# A minibinder for a DUF2478 domain protein

The target is a DUF2478 domain-containing protein from Alphaproteobacteria.

Target sequence: MTLAYITLKGRGRTDAFIAKAAHALMRDGLRLCGTVRAAAPAPAGHPCDMDLRILPDGPDYRISQSLGPGARGCRLDSGVIEAIASDVETRLDRTDLLIVNKFGKLEAQGRGLCPAMTQALDADIPVLVGVNAMNLDDFLEFSDGMATSLPPSLDTLRTWARQTSAKARAGLPMPS

The site includes a basic stretch from Lys9 to Arg13, a long loop carrying Arg72 and Cys74, a nonpolar patch around Met50, Leu52, Ile63 and Leu76, and helical surfaces at Lys105, Ala133 and Met134. The binder has 64 residues, arranged as three helices and a short tail.

Starting binder: GLSEEERERLRRERFDELYEIYERFRERLDKLEKEDEEKYREIEREFIKFLKENPDFSDAVFPY

In silico complex, binder last:
Amino acid sequence: MTLAYITLKGRGRTDAFIAKAAHALMRDGLRLCGTVRAAAPAPAGHPCDMDLRILPDGPDYRISQSLGPGARGCRLDSGVIEAIASDVETRLDRTDLLIVNKFGKLEAQGRGLCPAMTQALDADIPVLVGVNAMNLDDFLEFSDGMATSLPPSLDTLRTWARQTSAKARAGLPMPS
Amino acid sequence: GLSEEERERLRRERFDELYEIYERFRERLDKLEKEDEEKYREIEREFIKFLKENPDFSDAVFPY
Repeated sequence: MTLAYITLKGRGRTDAFIAKAAHALMRDGLRLCGTVRAAAPAPAGHPCDMDLRILPDGPDYRISQSLGPGARGCRLDSGVIEAIASDVETRLDRTDLLIVNKFGKLEAQGRGLCPAMTQALDADIPVLVGVNAMNLDDFLEFSDGMATSLPPSLDTLRTWARQTSAKARAGLPMPS
Repeated sequence: GLSEEERERLRRERFDELYEIYERFRERLDKLEKEDEEKYREIEREFIKFLKENPDFSDAVFPY
């Protein structure tokens, strides 16, 4: 069972790095499943509009809801997150690596992508998770001492992904 | 008691007060991100405390 996480300081930095890493890993030939933050469509929408892409090729989902005219905030659409989680779970049997862009508020409650992460770990599929400082304590509790912190380096991540993916495949009966 | 209109006004005023504090934290952290790691971590801890002490506000501005 292999679980790693990345935490960068600064707004949006972890999401940006995870999306960049997912792209690089797919170009390396890995079959990815999970989520990355997607760019908002043009023209620019509300400042807190948030979209997730289901790896590798979508679809994309708006995960935020407006709080009404004039409001200066938005709300997470937890129903959409649960639908994304269900879709991700259906893809795990074809997956070299699960990427969860953020261990967020729902995951801190044991919901959202937590079942997908647990299923992947149980199937010896490596998991890479983005974690913000606000949620780090809850994530460390969820991981129960299993998680490894990775530096935000594409070269380190690519090496880690190759080593853990090959090890996971080697632990299964070889096809043929 | 307060009328529903008065309650809504007070909630909006409180939200606006918290939003100004939140914006000051965000601006301060943005400036510190590349300048001072120790001070960044200090302010970040205070920001997290502020958000945890105001969960309804936090849900509205940091939902994810």

Every structure and binding outcome here is computed, not measured. Each step modifies the incumbent, the best design so far, and is judged against it. Substituted residues always belong to the binder.

## The helical contacts

Step 1 is Asp59→Asn in helix 3, where the aspartate forms a salt bridge with the target's Lys105. Predicted effect on affinity: essentially none, and the incumbent stays. Asn59 only grazes Lys105 and Cys74, which suggests this salt bridge is worth little.

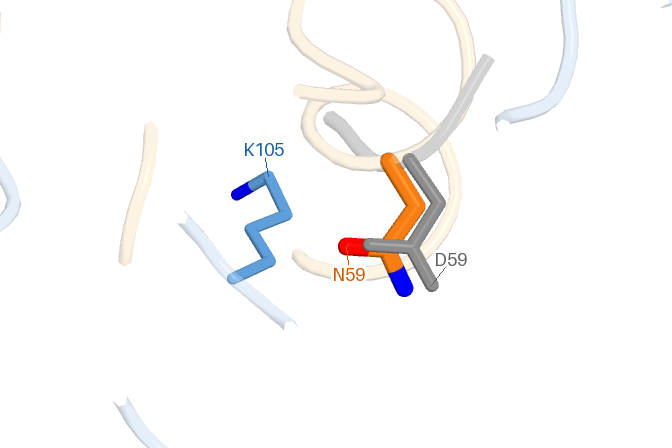
Asp59→Asn beside target Lys105, with the old side chain gray, the new one orange and target residues blue. Here and below, any dashes link polar atoms that lie close in one sampled model; the discussion ignores those that don't recur across predictions.

Step 2 is Tyr40→His in helix 2, where the tyrosine lies against the target's Lys9. It is expected to weaken binding greatly and is dropped. No reliable pose emerges, but the smaller, more polar ring plausibly covers the lysine's aliphatic stem less well.

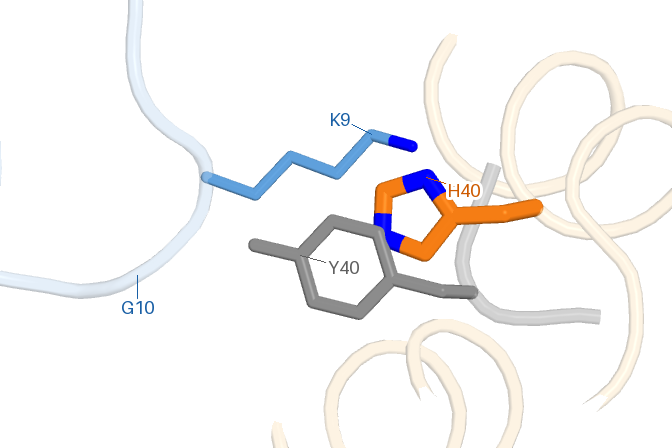
Tyr40→His with target Lys9 and Gly10.

Step 3, Glu44→Pro, replaces a helix 2 residue resting on the target's Ala133. The modelled effect on binding is strongly detrimental, so Glu44 stays. The complex cannot be placed with confidence. Proline has no amide hydrogen and probably disrupts the helix.

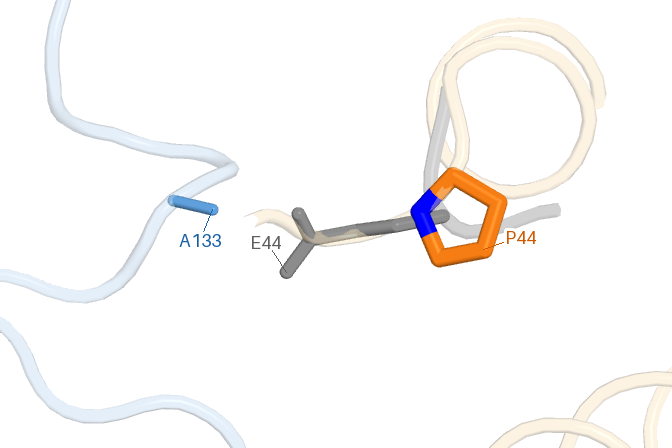
Glu44→Pro, laid onto the earlier pose, with target Ala133.

Step 4 pairs Tyr19→Asp and Glu20→Asp in helix 1. Tyr19 leans on the target's Arg72, while Glu20 has no steady partner. Predicted effect on affinity: detrimental, and the pair is discarded. The pose is uncertain. Losing the ring could matter, as could aspartate's poor helix propensity.

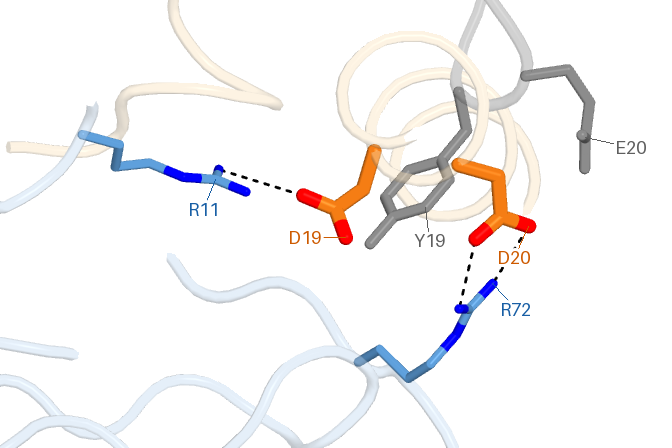
Tyr19→Asp and Glu20→Asp with target Arg11 and Arg72.

Step 5 makes Glu37→Ala, Arg41→Gly and Ile48→Phe in helix 2. On the target, Glu37 forms a salt bridge with Lys9, Arg41 rests against that lysine, and Ile48 covers Ala133 and Met134. The set is expected to weaken binding and is dropped. Phe48 keeps the isoleucine's partners, but Ala37 loses Lys9, Gly41 scarcely reaches it, and the binder's Glu33 lets go of it too. Stripping the lysine's surroundings is a likely cost, though no substitution is isolated.

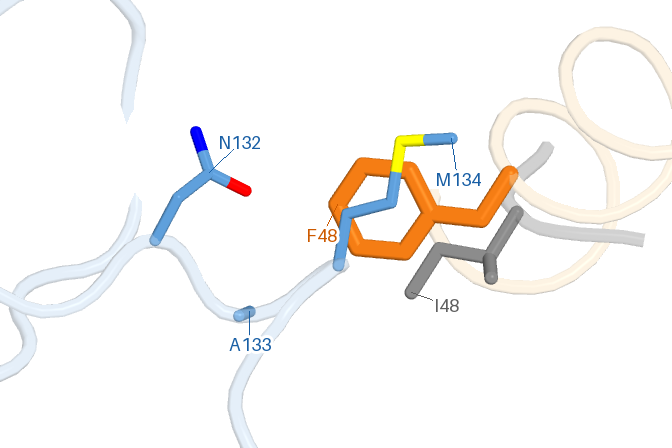
Ile48→Phe with target Asn132, Ala133 and Met134.

Step 6 combines Tyr19→Glu, at the contact with target Arg72, and Lys52→Leu, where the lysine just brushes target Met134. The computed effect on binding is strongly detrimental, and neither is kept. There is no dependable pose to interpret, but an acid near the arginine does not appear to guarantee a useful ion pair.

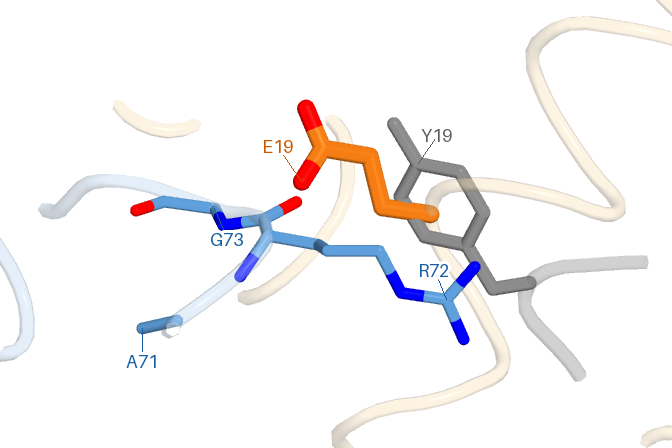
Tyr19→Glu, laid onto the earlier pose, with target Ala71, Arg72 and Gly73.

## The tail and the arginine contacts

Step 7 is Tyr64→His. The terminal tyrosine sits among the target's Met50, Leu52, Ile63, Leu76 and Lys102, and hydrogen-bonds to Asn101. Predicted effect on affinity: beneficial, making this the incumbent. His64 gives up Met50 and Asn101, keeps the other packing, and gains a backbone-to-backbone hydrogen bond with Lys105. The smaller ring may let the main chain settle closer.

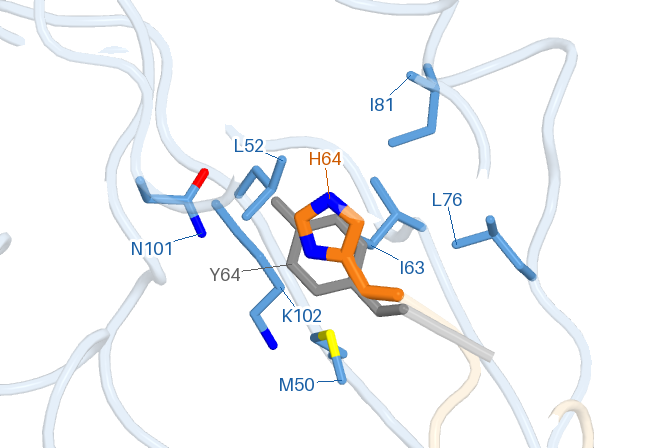
Tyr64→His with target Met50, Leu52, Ile63, Leu76, Ile81, Asn101 and Lys102.

Step 8 makes Arg26→Gln in helix 1 and Ala60→Met in helix 3. Arg26 crowds the target's like-charged Arg11, while Ala60 touches target Gly73 and pairs its backbone with Cys74. The two are expected to improve binding and are carried forward. Gln26 still lies against Arg11, which gains a salt bridge from the binder's Glu23. Met60 keeps the backbone bond and reaches target Leu67. Relieved repulsion and added hydrophobic contact could both contribute.

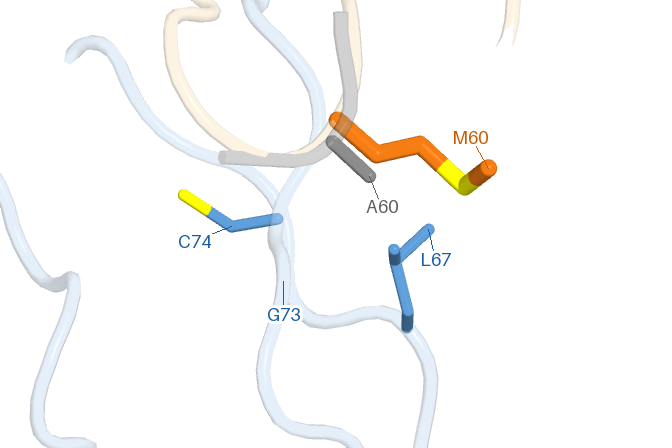
Ala60→Met with target Leu67, Gly73 and Cys74.

Step 9 makes Tyr19→Lys, Gln26→Arg and His64→Tyr, at residues touching the target's Arg72, Arg11 and nonpolar patch respectively. The modelled effect on binding is detrimental, and the incumbent holds. Lys19 finds no steady partner, Arg26 again crowds Arg11 as the Glu23 salt bridge disappears, and Tyr64 packs only against Lys102. This fits the earlier readings without apportioning the loss.

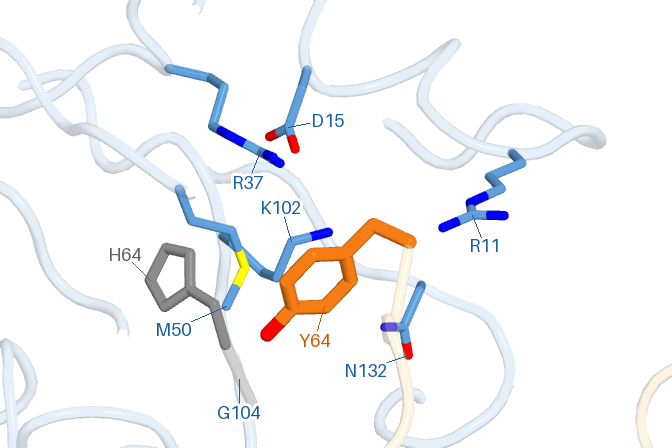
His64→Tyr, with the old binder laid onto the new pose, among target Arg11, Asp15, Arg37, Met50, Lys102, Gly104 and Asn132.

## Around Met134, Cys74 and Arg13

Step 10 makes Tyr19→Phe, Ile48→Met and Leu51→Val. Tyr19 contacts the target's Arg72, Ile48 its Ala133 and Met134, and Leu51 its Met134. Predicted effect on affinity: detrimental, so none is kept. Phe19 retains Arg72 and both aliphatic residues retain Met134, but positions 44 and 48 lose Ala133. Side-chain shape may matter here as well as hydrophobicity.

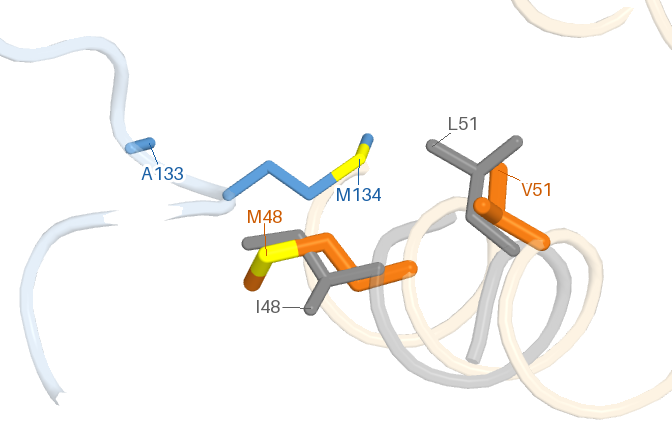
Ile48→Met and Leu51→Val with target Ala133 and Met134.

Step 11 is Asp59→Gly. In this incumbent, the aspartate only grazes target Cys74 and Lys105. The substitution is expected to weaken binding greatly and is dropped. Gly59 makes only glancing contacts, the binder's Pro63 leaves Cys74, and His64 loses its backbone bond to Lys105. Since asparagine is tolerated here, the likely problem is glycine loosening helix 3 and the tail, more than the lost charge.

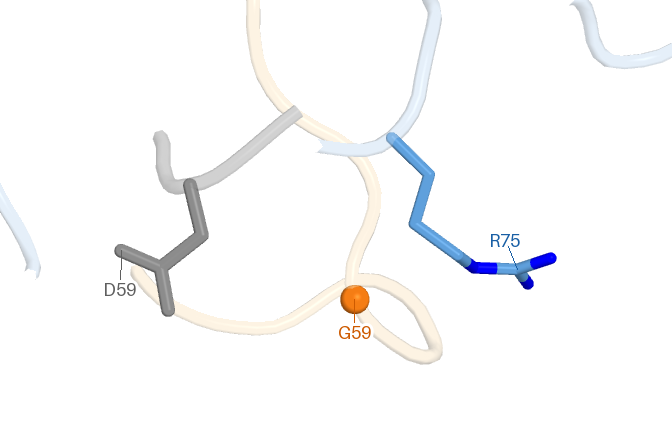
Asp59→Gly, with the old binder laid onto the new pose, beside target Arg75.

Step 12 pairs Asp16→Gly and Ile48→Ala. The helix 1 aspartate forms a salt bridge with target Arg72, and the isoleucine covers target Ala133 and Met134. The computed effect on binding is strongly detrimental, and both are discarded. Gly16 hardly reaches Arg72, Ala48 keeps only Met134, and the binder's Leu51 leaves that methionine. New contacts form elsewhere, but apparently cannot offset trimming both side chains.

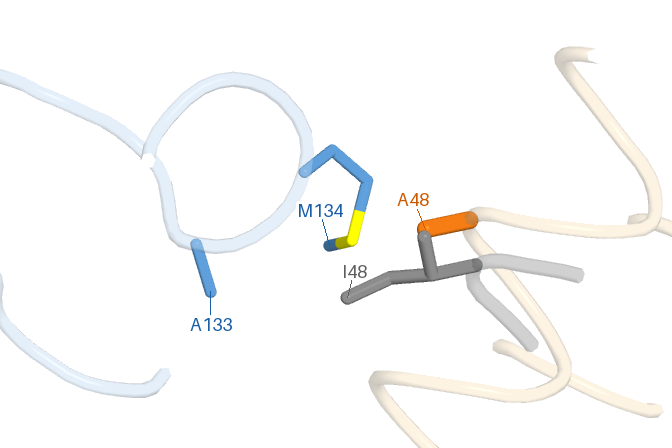
Ile48→Ala with target Ala133 and Met134.

Step 13 makes Asp16→Phe, at the same salt bridge, and Met60→Ser, at the contact with target Leu67 and Cys74. Predicted effect on affinity: detrimental, leaving the incumbent in place. Phe16 has no steady partner, while Ser60 preserves the backbone bond to Cys74 but loses Leu67. Either loss could be responsible.

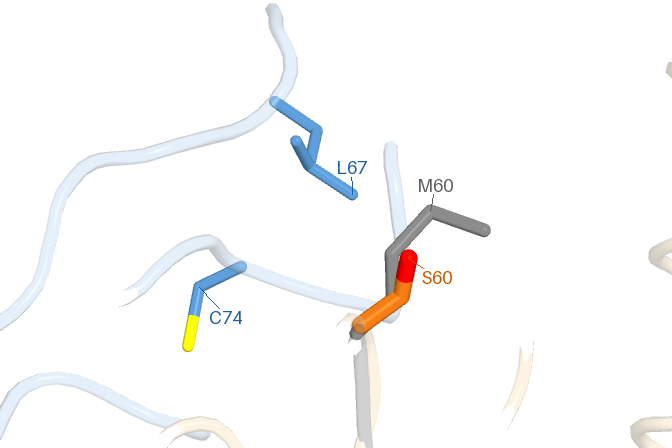
Met60→Ser with target Leu67 and Cys74.

Step 14 combines Tyr19→Glu, beside target Arg72, with Glu33→Asp. At the end of helix 1, Glu33 rests on target Lys9 and forms a salt bridge with Arg13. The pair is expected to weaken binding greatly and is dropped. No trustworthy pose results. Aspartate may be too short for Arg13, but Glu19 also features in step 6 and could account for the loss itself.

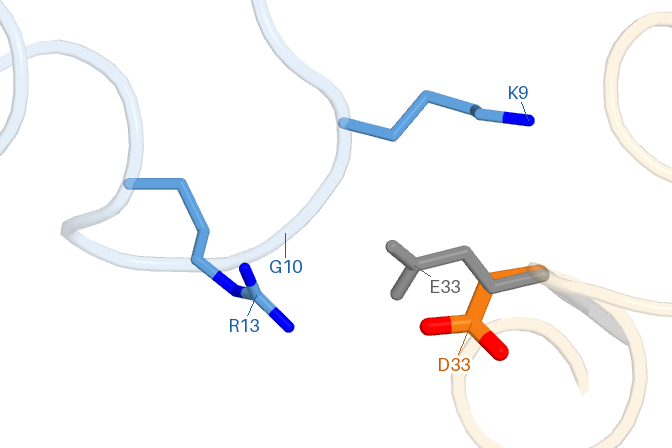
Glu33→Asp with target Lys9, Gly10 and Arg13.

## Lys105 and the Arg72 loop

Step 15 is Phe62→Glu in the tail, where the ring lies on target Met134. The modelled effect on binding is favorable, and Glu62 joins the incumbent. The Met134 contact goes, while Glu62 and the binder's Ser58 each gain a hydrogen bond to target Lys105 involving backbone atoms. An acid plausibly suits this basic neighborhood, although no Glu62 salt bridge appears.

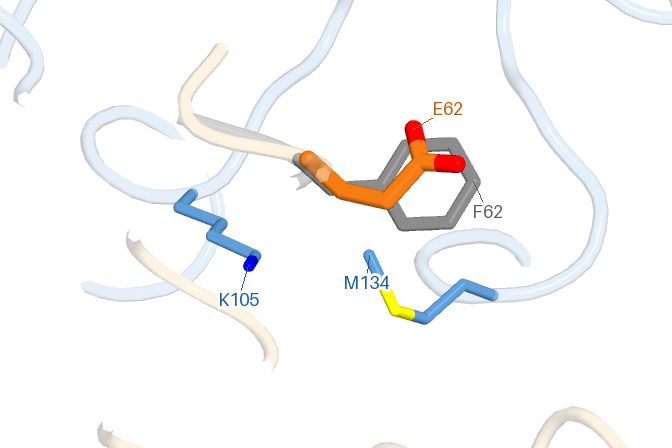
Phe62→Glu with target Lys105 and Met134.

Step 16 makes Phe15→Arg, Asp16→Gly and Asp59→Pro. Phe15 packs against target Arg72, Asp16 forms a salt bridge with it, and Asp59 is again paired with target Lys105. Predicted effect on affinity: detrimental, so the set is dropped. The pose shifts, with Arg15 bonding to the backbone of Arg72 and Pro59 making a backbone bond with Cys74. Both salt bridges vanish, along with Ser58's bonds to Lys105, which probably outweighs the gains.

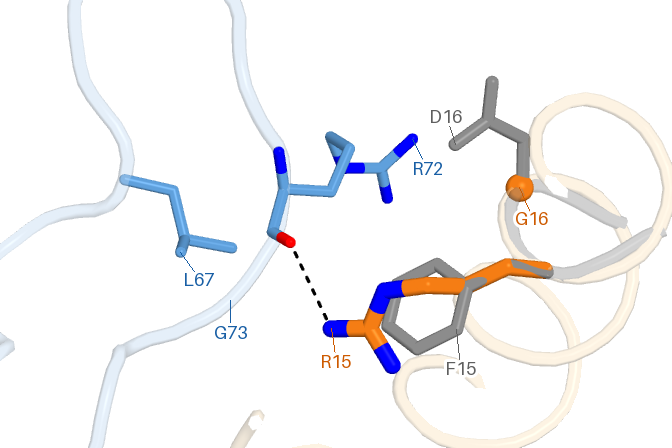
Phe15→Arg and Asp16→Gly, with the old binder laid onto the new pose, beside target Leu67, Arg72 and Gly73.

Step 17 makes Arg12→Asn and Phe15→Tyr in helix 1, and Phe47→Leu in helix 2. Only Phe15 has a steady target partner, Arg72. The set is expected to improve binding and is kept. Asn12 hydrogen-bonds to the backbone of target Gly70 and Arg72, and Tyr15 covers Arg72 and Gly73, while Tyr19 loses the arginine. Leu47 makes no steady contact. A closer polar fit to the loop is the likely gain, though the three are not separated.

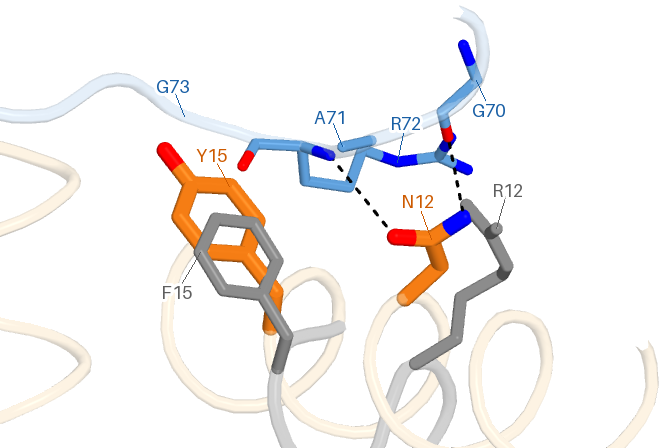
Phe15→Tyr and Arg12→Asn with target Gly70, Ala71, Arg72 and Gly73.

## What the target wants

The best design is that of step 17, predicted to bind far better than the start and modelled with a confident interface. It carries Arg12→Asn, Phe15→Tyr, Arg26→Gln, Phe47→Leu, Ala60→Met, Phe62→Glu and Tyr64→His.

Final binder: GLSEEERERLRNERYDELYEIYERFQERLDKLEKEDEEKYREIERELIKFLKENPDFSDMVEPH

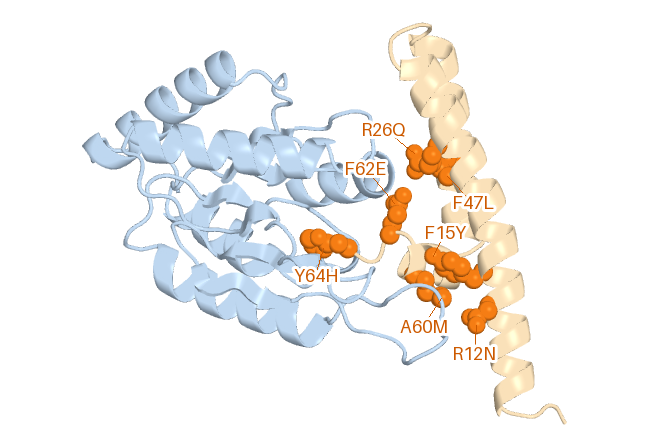
The final complex, with the target pale blue, the binder pale orange and side chains that differ from the start as orange spheres.

The predictions favor acidic and neutral partners for this largely basic site. The target's Arg72 loop suits an amide at binder position 12, an aromatic ring at 15 and an acid at 16. Target Arg11 suits Glu23 and a neutral Gln26, while Lys9 and Arg13 are held by the binder's Glu33, Glu37 and Tyr40.

Hydrophobic contact is favored in particular places: binder Ile48 and Leu51 over target Met134, Met60 against Leu67, and Pro63 and the compact His64 ring on the patch around Leu76. Near target Lys105, the models prefer glutamate to phenylalanine at 62, and aspartate or asparagine at 59. Many of these preferences come from grouped substitutions, with the cleanest evidence at 40, 44, 59, 62 and 64.

The predictions argue against histidine at 40, proline at 44, glycine at 59 and a positive charge facing Arg11. Tyr19 is also best left alone: every variant replacing it is predicted to bind less well, although it is never changed singly and lacks a steady target contact in the final model.